# Editing a minibinder against ribosome hibernation promoting factor

The target was ribosome hibernation promoting factor from Mailhella.

Target sequence: MQIEVVFRNLTPSDPLKNYALKRFQKIDRMVGDEEAKLLVTLSMESNRPKVDLLLTGQDVNFAASERNDDMYAAIDLCNDRIGQQLRKASERRSQINRDTMVNALGEADE

Starting binder: SEEEYKEQMENFDTMLTILEGALKEKDIDYLVELLKAMKDIVKNNPDAKEMLEKLKEKYAQFEKENPGVSTKLSDQARNLMKNAISSLEKELQ

Folding the sequences together gives this model.
Amino acid sequence: MQIEVVFRNLTPSDPLKNYALKRFQKIDRMVGDEEAKLLVTLSMESNRPKVDLLLTGQDVNFAASERNDDMYAAIDLCNDRIGQQLRKASERRSQINRDTMVNALGEADE
Amino acid sequence: SEEEYKEQMENFDTMLTILEGALKEKDIDYLVELLKAMKDIVKNNPDAKEMLEKLKEKYAQFEKENPGVSTKLSDQARNLMKNAISSLEKELQ
């Protein structure tokens, strides 16, 4: 997965960039699509930290947008939101696969 | 499933919030990626017409904030929005 960190309306910060990259590594493993993209936008809006995530790929289109008085907290909230969406999508996929396997085994179990 | 469709609507609403910022900044590359993702959600949702109306509202807001302005970036952003809306209108007829 390609992860791009963009700073909008604030001075770029290596500590913030590195924190975001580290926090979002688990998303990369959960997506499992090498051509997926995660666009991370770190910004100040009306003097408040804001973090936007746009995750795109073959079968993924997810977004999160969080505001907080602390930029690190906003990153954490976005990570939790996207992680929740990915877990729900994975659970739906697992349910479908399990139902397909049960049907195939039932038919072959003759 | 109905739960998945509701989550898609919530996700689309979040993308509308991000879209507003991308339009203000006239970030053309970001608009392309964002509108592509939004169109994919609209195509697969039974509430597609509601989503399309929300997108039209954001476009109308952009035009109100940029009346008669014709710069390279504003024209590109305008065309991206118009083309996405027109494409979805034809698909949802």

All structures and binding outcomes here were computed, not measured.

## The first helix and its polar partners

The first variant, E4I+E7D+G21S, was predicted to strengthen binding. On the binder's first helix, Glu7 had formed a salt bridge with target Arg92, while the shorter Asp7 paired with target Lys88 as well. Binder Gly21 had only grazed target Arg8, but Ser21 brought a hydroxyl group and hydrogen-bonded to Glu45 and Lys50 on the target's strands. Binder Ile4 lay against target Arg92, as Glu4 had. The new polar contacts probably supplied the gain, although no edit was tested alone. This variant became the parent sequence.

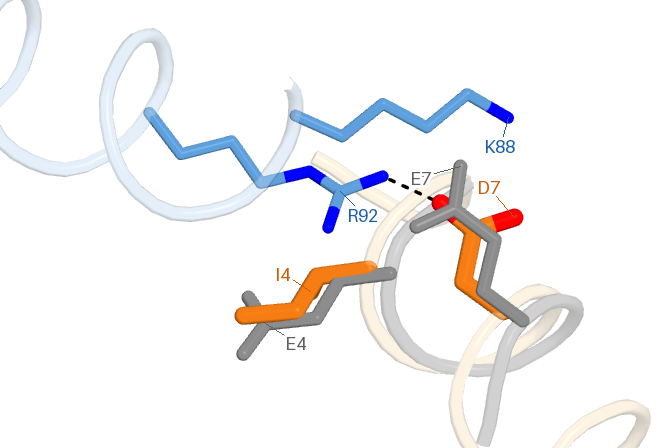
E7D and E4I near target Lys88 and Arg92, with old side chains in gray, new ones in orange and target residues in blue. The close-ups each come from a single predicted structure, whose polar contacts are dashed; the discussion ignores those that don't recur across predictions.

## Where the helices meet the target's strands

What L34I+A37F produced in the model was essentially unaltered binding, so the parent sequence stayed. On the binder's second helix, Ile34 kept little of Leu34's contact with target Leu54. Binder Phe37 spread across target Leu39, Leu54, Leu55 and Thr56, where alanine had hardly reached the surface. Elsewhere, binder Met15 lost target Asn61 and Phe62, and binder Tyr30 traded target Leu39 for Arg8 and Thr41. The gains and losses may have cancelled.

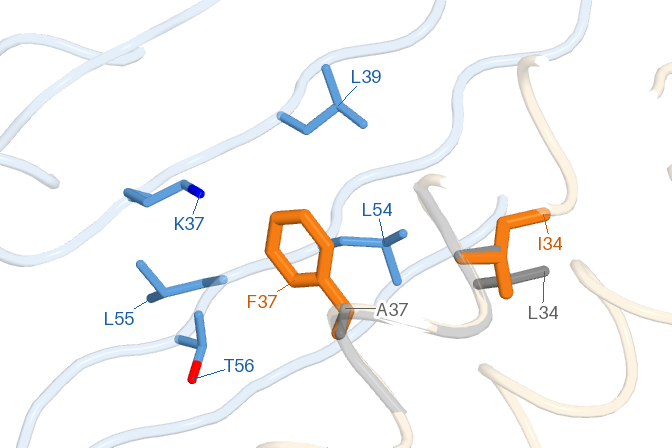
A37F and L34I near target Leu39, Leu54 and Thr56, with the old binder laid onto the new pose.

With I4D+T14F+I18R, the target was expected to be held far more weakly. Binder Thr14 had rested on target Ala63 and Ala64, Ile18 on target Asp52 and Ser65, and Ile4 on target Arg92. The variant could not be placed reliably, so its contacts were unknown. Bulky replacements at 14 and 18 may have crowded a helix lying close to the strands.

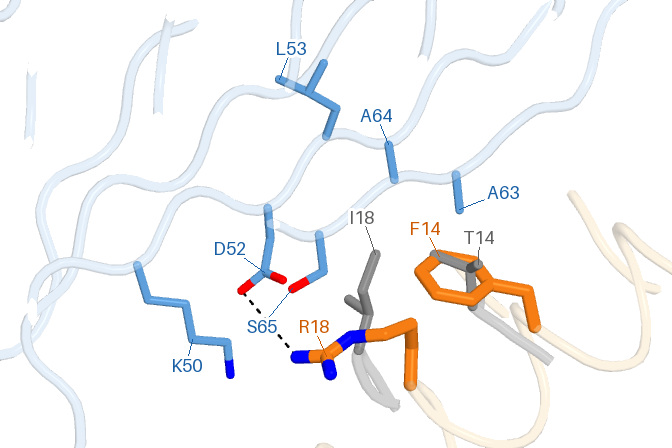
I18R and T14F near target Asp52, Ala63, Ala64 and Ser65.

The binder with D7S+N11Y was predicted to bind far less avidly than the parent sequence. Its Ser7 gave up the salt bridges to target Lys88 and Arg92. Binder Asn11 had hydrogen-bonded to the backbone of target Asn61 and Ala63, a role suited to an amide, which can both donate and accept. Tyr11 lay against the same stretch without those bonds, and the binder shifted. Either loss could have mattered.

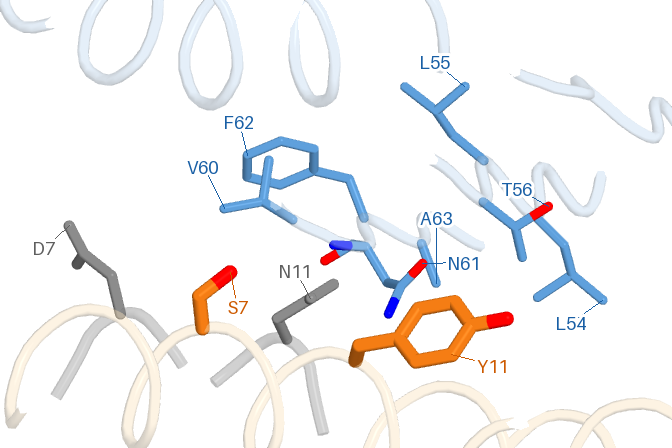
N11Y and D7S with target Asn61, Phe62, Ala63 and neighboring residues.

E3S+I18N+A37V greatly weakened predicted binding, leaving no dependable picture of the complex. Binder Glu3 and Ala37 had made only glancing contacts, whereas Ile18 had sat against target Asp52 and Ser65. That made the loss of its branched, nonpolar side chain a reasonable suspect, since even polar residues offer surface to pack against.

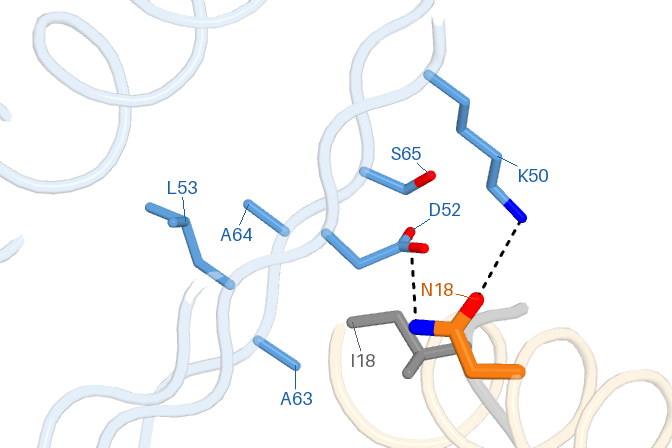
I18N near target Lys50, Asp52 and Ser65.

What E3K+A37N produced was much weaker modelled binding. Both binder positions made more contact than before, Lys3 with target Arg92 and Asn37 with target Leu54. The pairings looked unfavorable, however: one joined positive charges, and the other set a polar amide against a hydrophobic side chain. Binder Met15 and Tyr30 also lost contacts, but they had lost the same ones with L34I+A37F at no net cost.

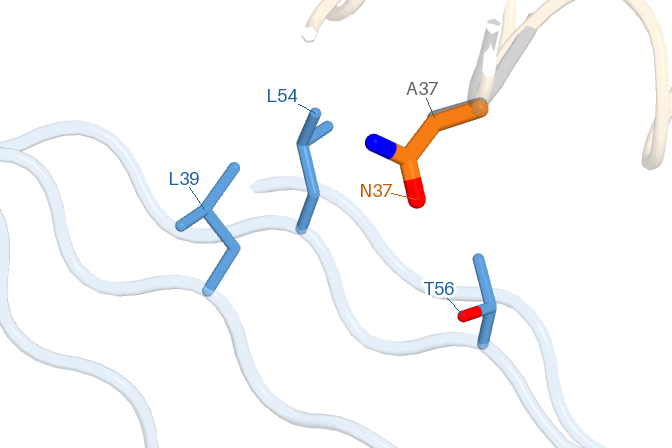
A37N near target Leu39, Leu54 and Thr56, with the old binder laid onto the new pose.

## Around target Arg92 and Leu54

Had I4E+D7A been adopted, the predicted hold on the target would have been far weaker. Binder Glu4 kept the contact with target Arg92 and added a salt bridge to it, but Ala7 made no lasting contact in place of Asp7's charge pairs. Binder Ile18 also lost target Ser65, and Ser21 its bond to target Glu45. An acid at position 4 apparently could not stand in for one at 7.

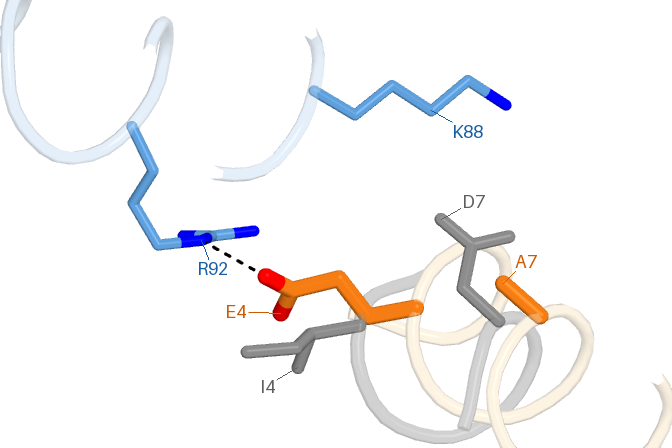
D7A and I4E near target Lys88 and Arg92.

The binder with I4N+A37Q was expected to bind much less avidly than the parent sequence. Its Asn4 stayed against target Arg92 and added a hydrogen bond. Binder Gln37 pressed onto target Leu54 and Thr56, while Met15 again left target Asn61 and Phe62. As with Asn37, an amide beside leucine may have shed water without finding a replacement partner, although the edit at 4 could also have contributed.

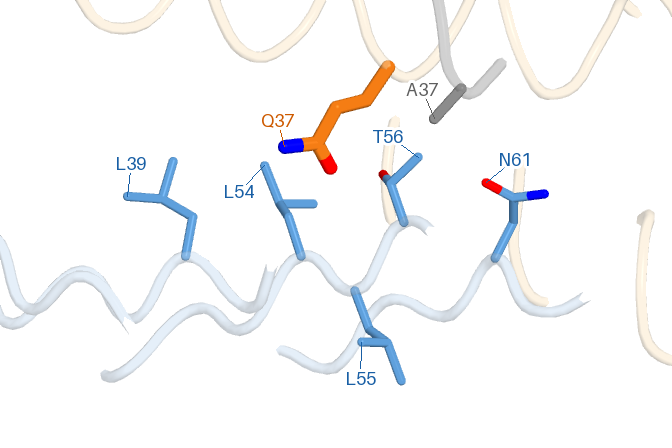
A37Q near target Leu54, Thr56 and Asn61.

## The binder's loop and its flanking helices

D27N+A37V weakened binding in the prediction. In the binder's loop, Asp27 had formed a salt bridge with target Arg8, which the neutral Asn27 only brushed. Binder Val37 made fuller contact with target Thr56 and Asn61 than alanine had, while binder Glu33 lost target Leu39. The missing charge pair was a plausible cause.

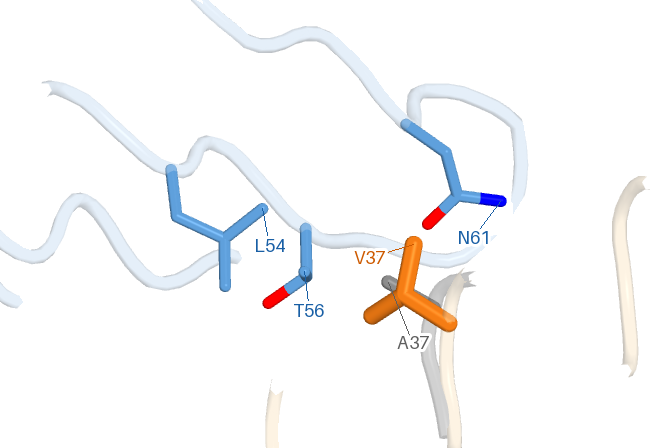
A37V near target Leu54, Thr56 and Asn61.

What N11D+D27G+A37E produced was far weaker computed binding, with no trustworthy arrangement of the chains. Chemistry suggested a problem with each edit. Binder Asp11 could not donate side-chain hydrogen bonds to the target backbone as asparagine could, Gly27 offered no charge to target Arg8, and Glu37 would have brought a charge near target Leu54.

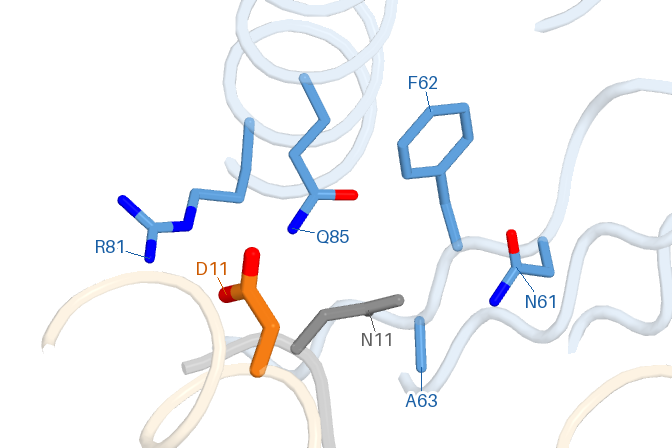
N11D near target Asn61, Phe62 and Ala63.

With I4S+I18K+E33R, the model had the target held far more weakly and found no reliable placement. Binder Ile4, Ile18 and Glu33 had contacted target Arg92, Asp52 and Leu39, respectively. A lysine near target Asp52 might have looked attractive, but as with arginine earlier, a possible charge pair did not rescue a variant lacking binder Ile18.

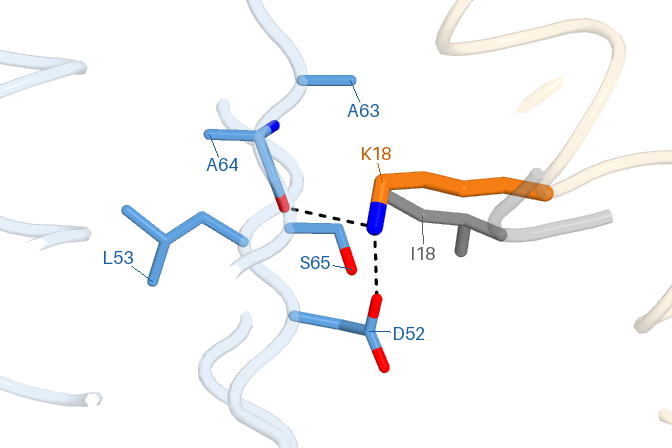
I18K near target Asp52, Leu53 and Ser65.

The binder with E3D+S21N+D27M was predicted to bind less avidly than the parent sequence. Its Asn21 merely skimmed target Glu45, Lys50 and Asp52, losing serine's hydrogen bonds. Binder Met27 still leaned on target Arg8 but could not form a salt bridge, and Asp3 remained as peripheral as Glu3. The lost polar bonds at 21 and 27 probably explained the decline.

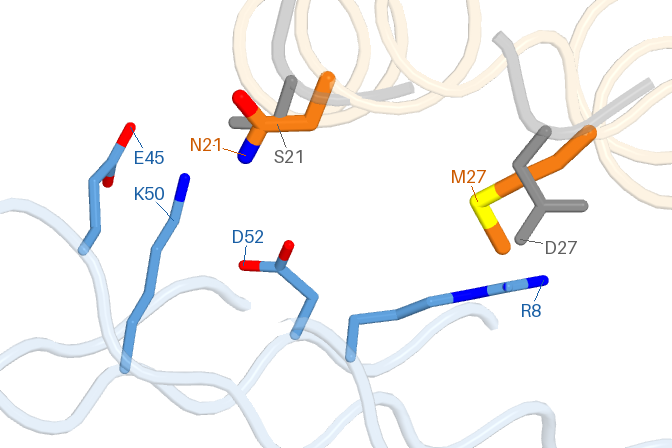
S21N and D27M near target Arg8, Glu45, Lys50 and Asp52.

D7P+I18V+D27E sharply weakened modelled binding, and the binder's position was too uncertain to read contacts from. Its Pro7 removed the acid facing target Lys88 and Arg92 and may have distorted the helix, because proline lacks a backbone NH. Binder Val18 shortened the side chain facing target Asp52, while Glu27 lengthened the acid facing target Arg8. Neither conservative edit could be judged apart from the proline.

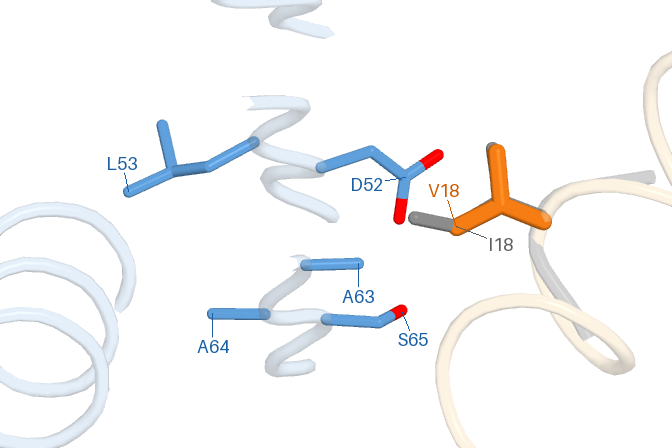
I18V near target Asp52, Ala64 and Ser65.

## Along the strand from target Asn61 to Ala63

What D7N+M15L+Y30F produced was much weaker predicted binding, again without a credible docked structure. Binder Asn7 lacked Asp7's charge. Leu15 replaced a flexible methionine that had lain along target Asn61, Phe62 and Ala63, and Phe30 removed the hydroxyl from a ring resting on target Leu39 and Leu54. The lost charge fitted the earlier results at position 7, but any of these edits could have contributed.

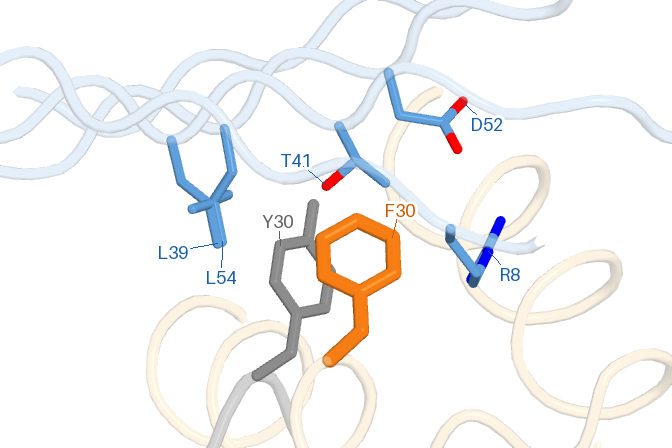
Y30F near target Leu39, Thr41 and Leu54.

Had E3D+N11Q+D27W been adopted, the target would have been held more weakly, according to the model. Binder Gln11 kept Asn11's bond to the backbone of target Ala63 but exchanged the one to Asn61 for a bond to target Gln85. Binder Trp27 covered target Arg8 and Thr41 without a salt bridge, and Asp3 stayed marginal. The new contacts seemingly did not repay those given up.

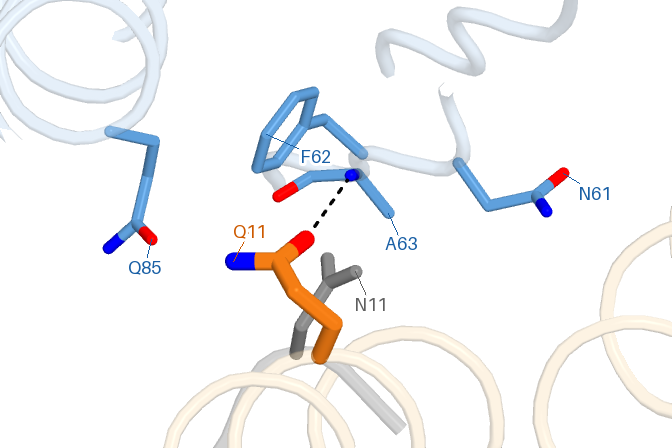
N11Q near target Asn61, Phe62, Ala63 and Gln85.

The binder with I4E+D40K was predicted to bind more avidly than the parent sequence. Its Glu4 rested on target Arg92 as Ile4 had, and Lys40, like Asp40, scarcely reached target Asn61, so these contacts did not explain the gain. The result did suggest that D7A had been the costly part of I4E+D7A. Both edits entered the new parent sequence.

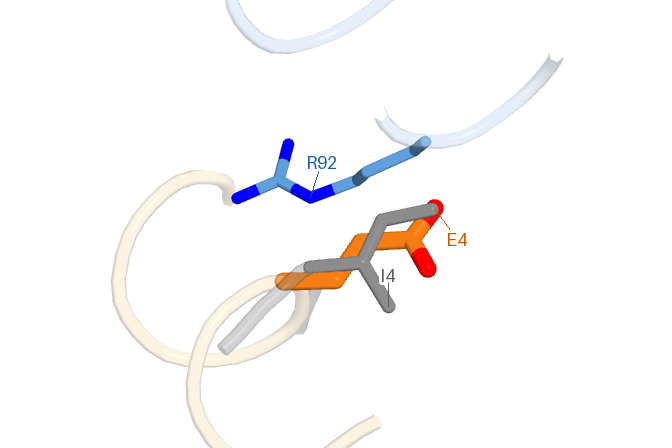
I4E near target Arg92.

N11Y+M15I+I18R greatly weakened computed binding relative to that new parent sequence. Binder Tyr11 traded Asn11's backbone bonds for bonds to target Leu55 and Thr56, and Ile15 met target Leu54 instead of Asn61 to Ala63. Binder Arg18 stayed against target Asp52 and bonded to the backbone of target Leu53 and Ala64. The binder shifted, separating its Glu4 from target Arg92 and breaking salt bridges from Asp7 to target Lys88 and from Glu10 to target Arg81. The new bonds probably came at the expense of the overall fit.

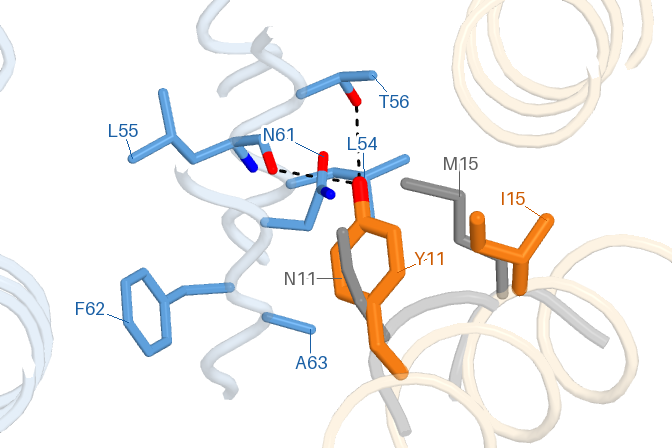
N11Y and M15I near target Leu54 to Thr56 and Asn61 to Ala63, with the old binder laid onto the new pose.

## The interface as a whole

The best design carried E7D+G21S+D40K, with position 4 back at its original glutamate. It was predicted to bind more tightly than the starting binder, through a confidently modelled interface.

Final binder: SEEEYKDQMENFDTMLTILESALKEKDIDYLVELLKAMKKIVKNNPDAKEMLEKLKEKYAQFEKENPGVSTKLSDQARNLMKNAISSLEKELQ

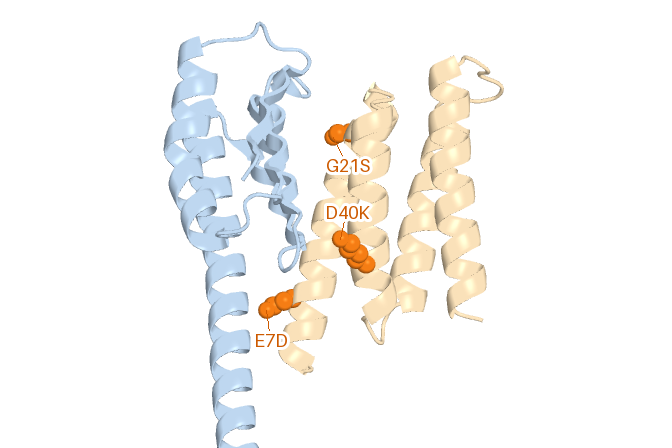
The whole final complex, with the target pale blue, the binder pale orange and side chains that differ from the start as orange spheres.

Because edits always came in groups, preferences at single positions remained inferences. At the center, the predictions favored binder Asn11 bonded to the backbone of target Asn61 and Ala63, with Thr14, Met15 and Ile18 fitted closely against the strands. Around them, they favored aspartate at 7 for target Lys88 and Arg92, a small hydroxyl side chain at 21 for target Glu45 and Lys50, and aspartate at 27 for target Arg8. Binder Tyr30 and Leu34 covered the hydrophobic patch around target Leu54. Beside them, alanine sufficed at 37, and phenylalanine was tolerated alongside L34I.

The predictions disfavored variants that removed the acid at binder position 7 or 27, replaced Asn11 or Ile18, or put an amide or acid at 37. They favored keeping the helix aligned on the target's strands, with its polar partners matched, over adding contacts with larger side chains.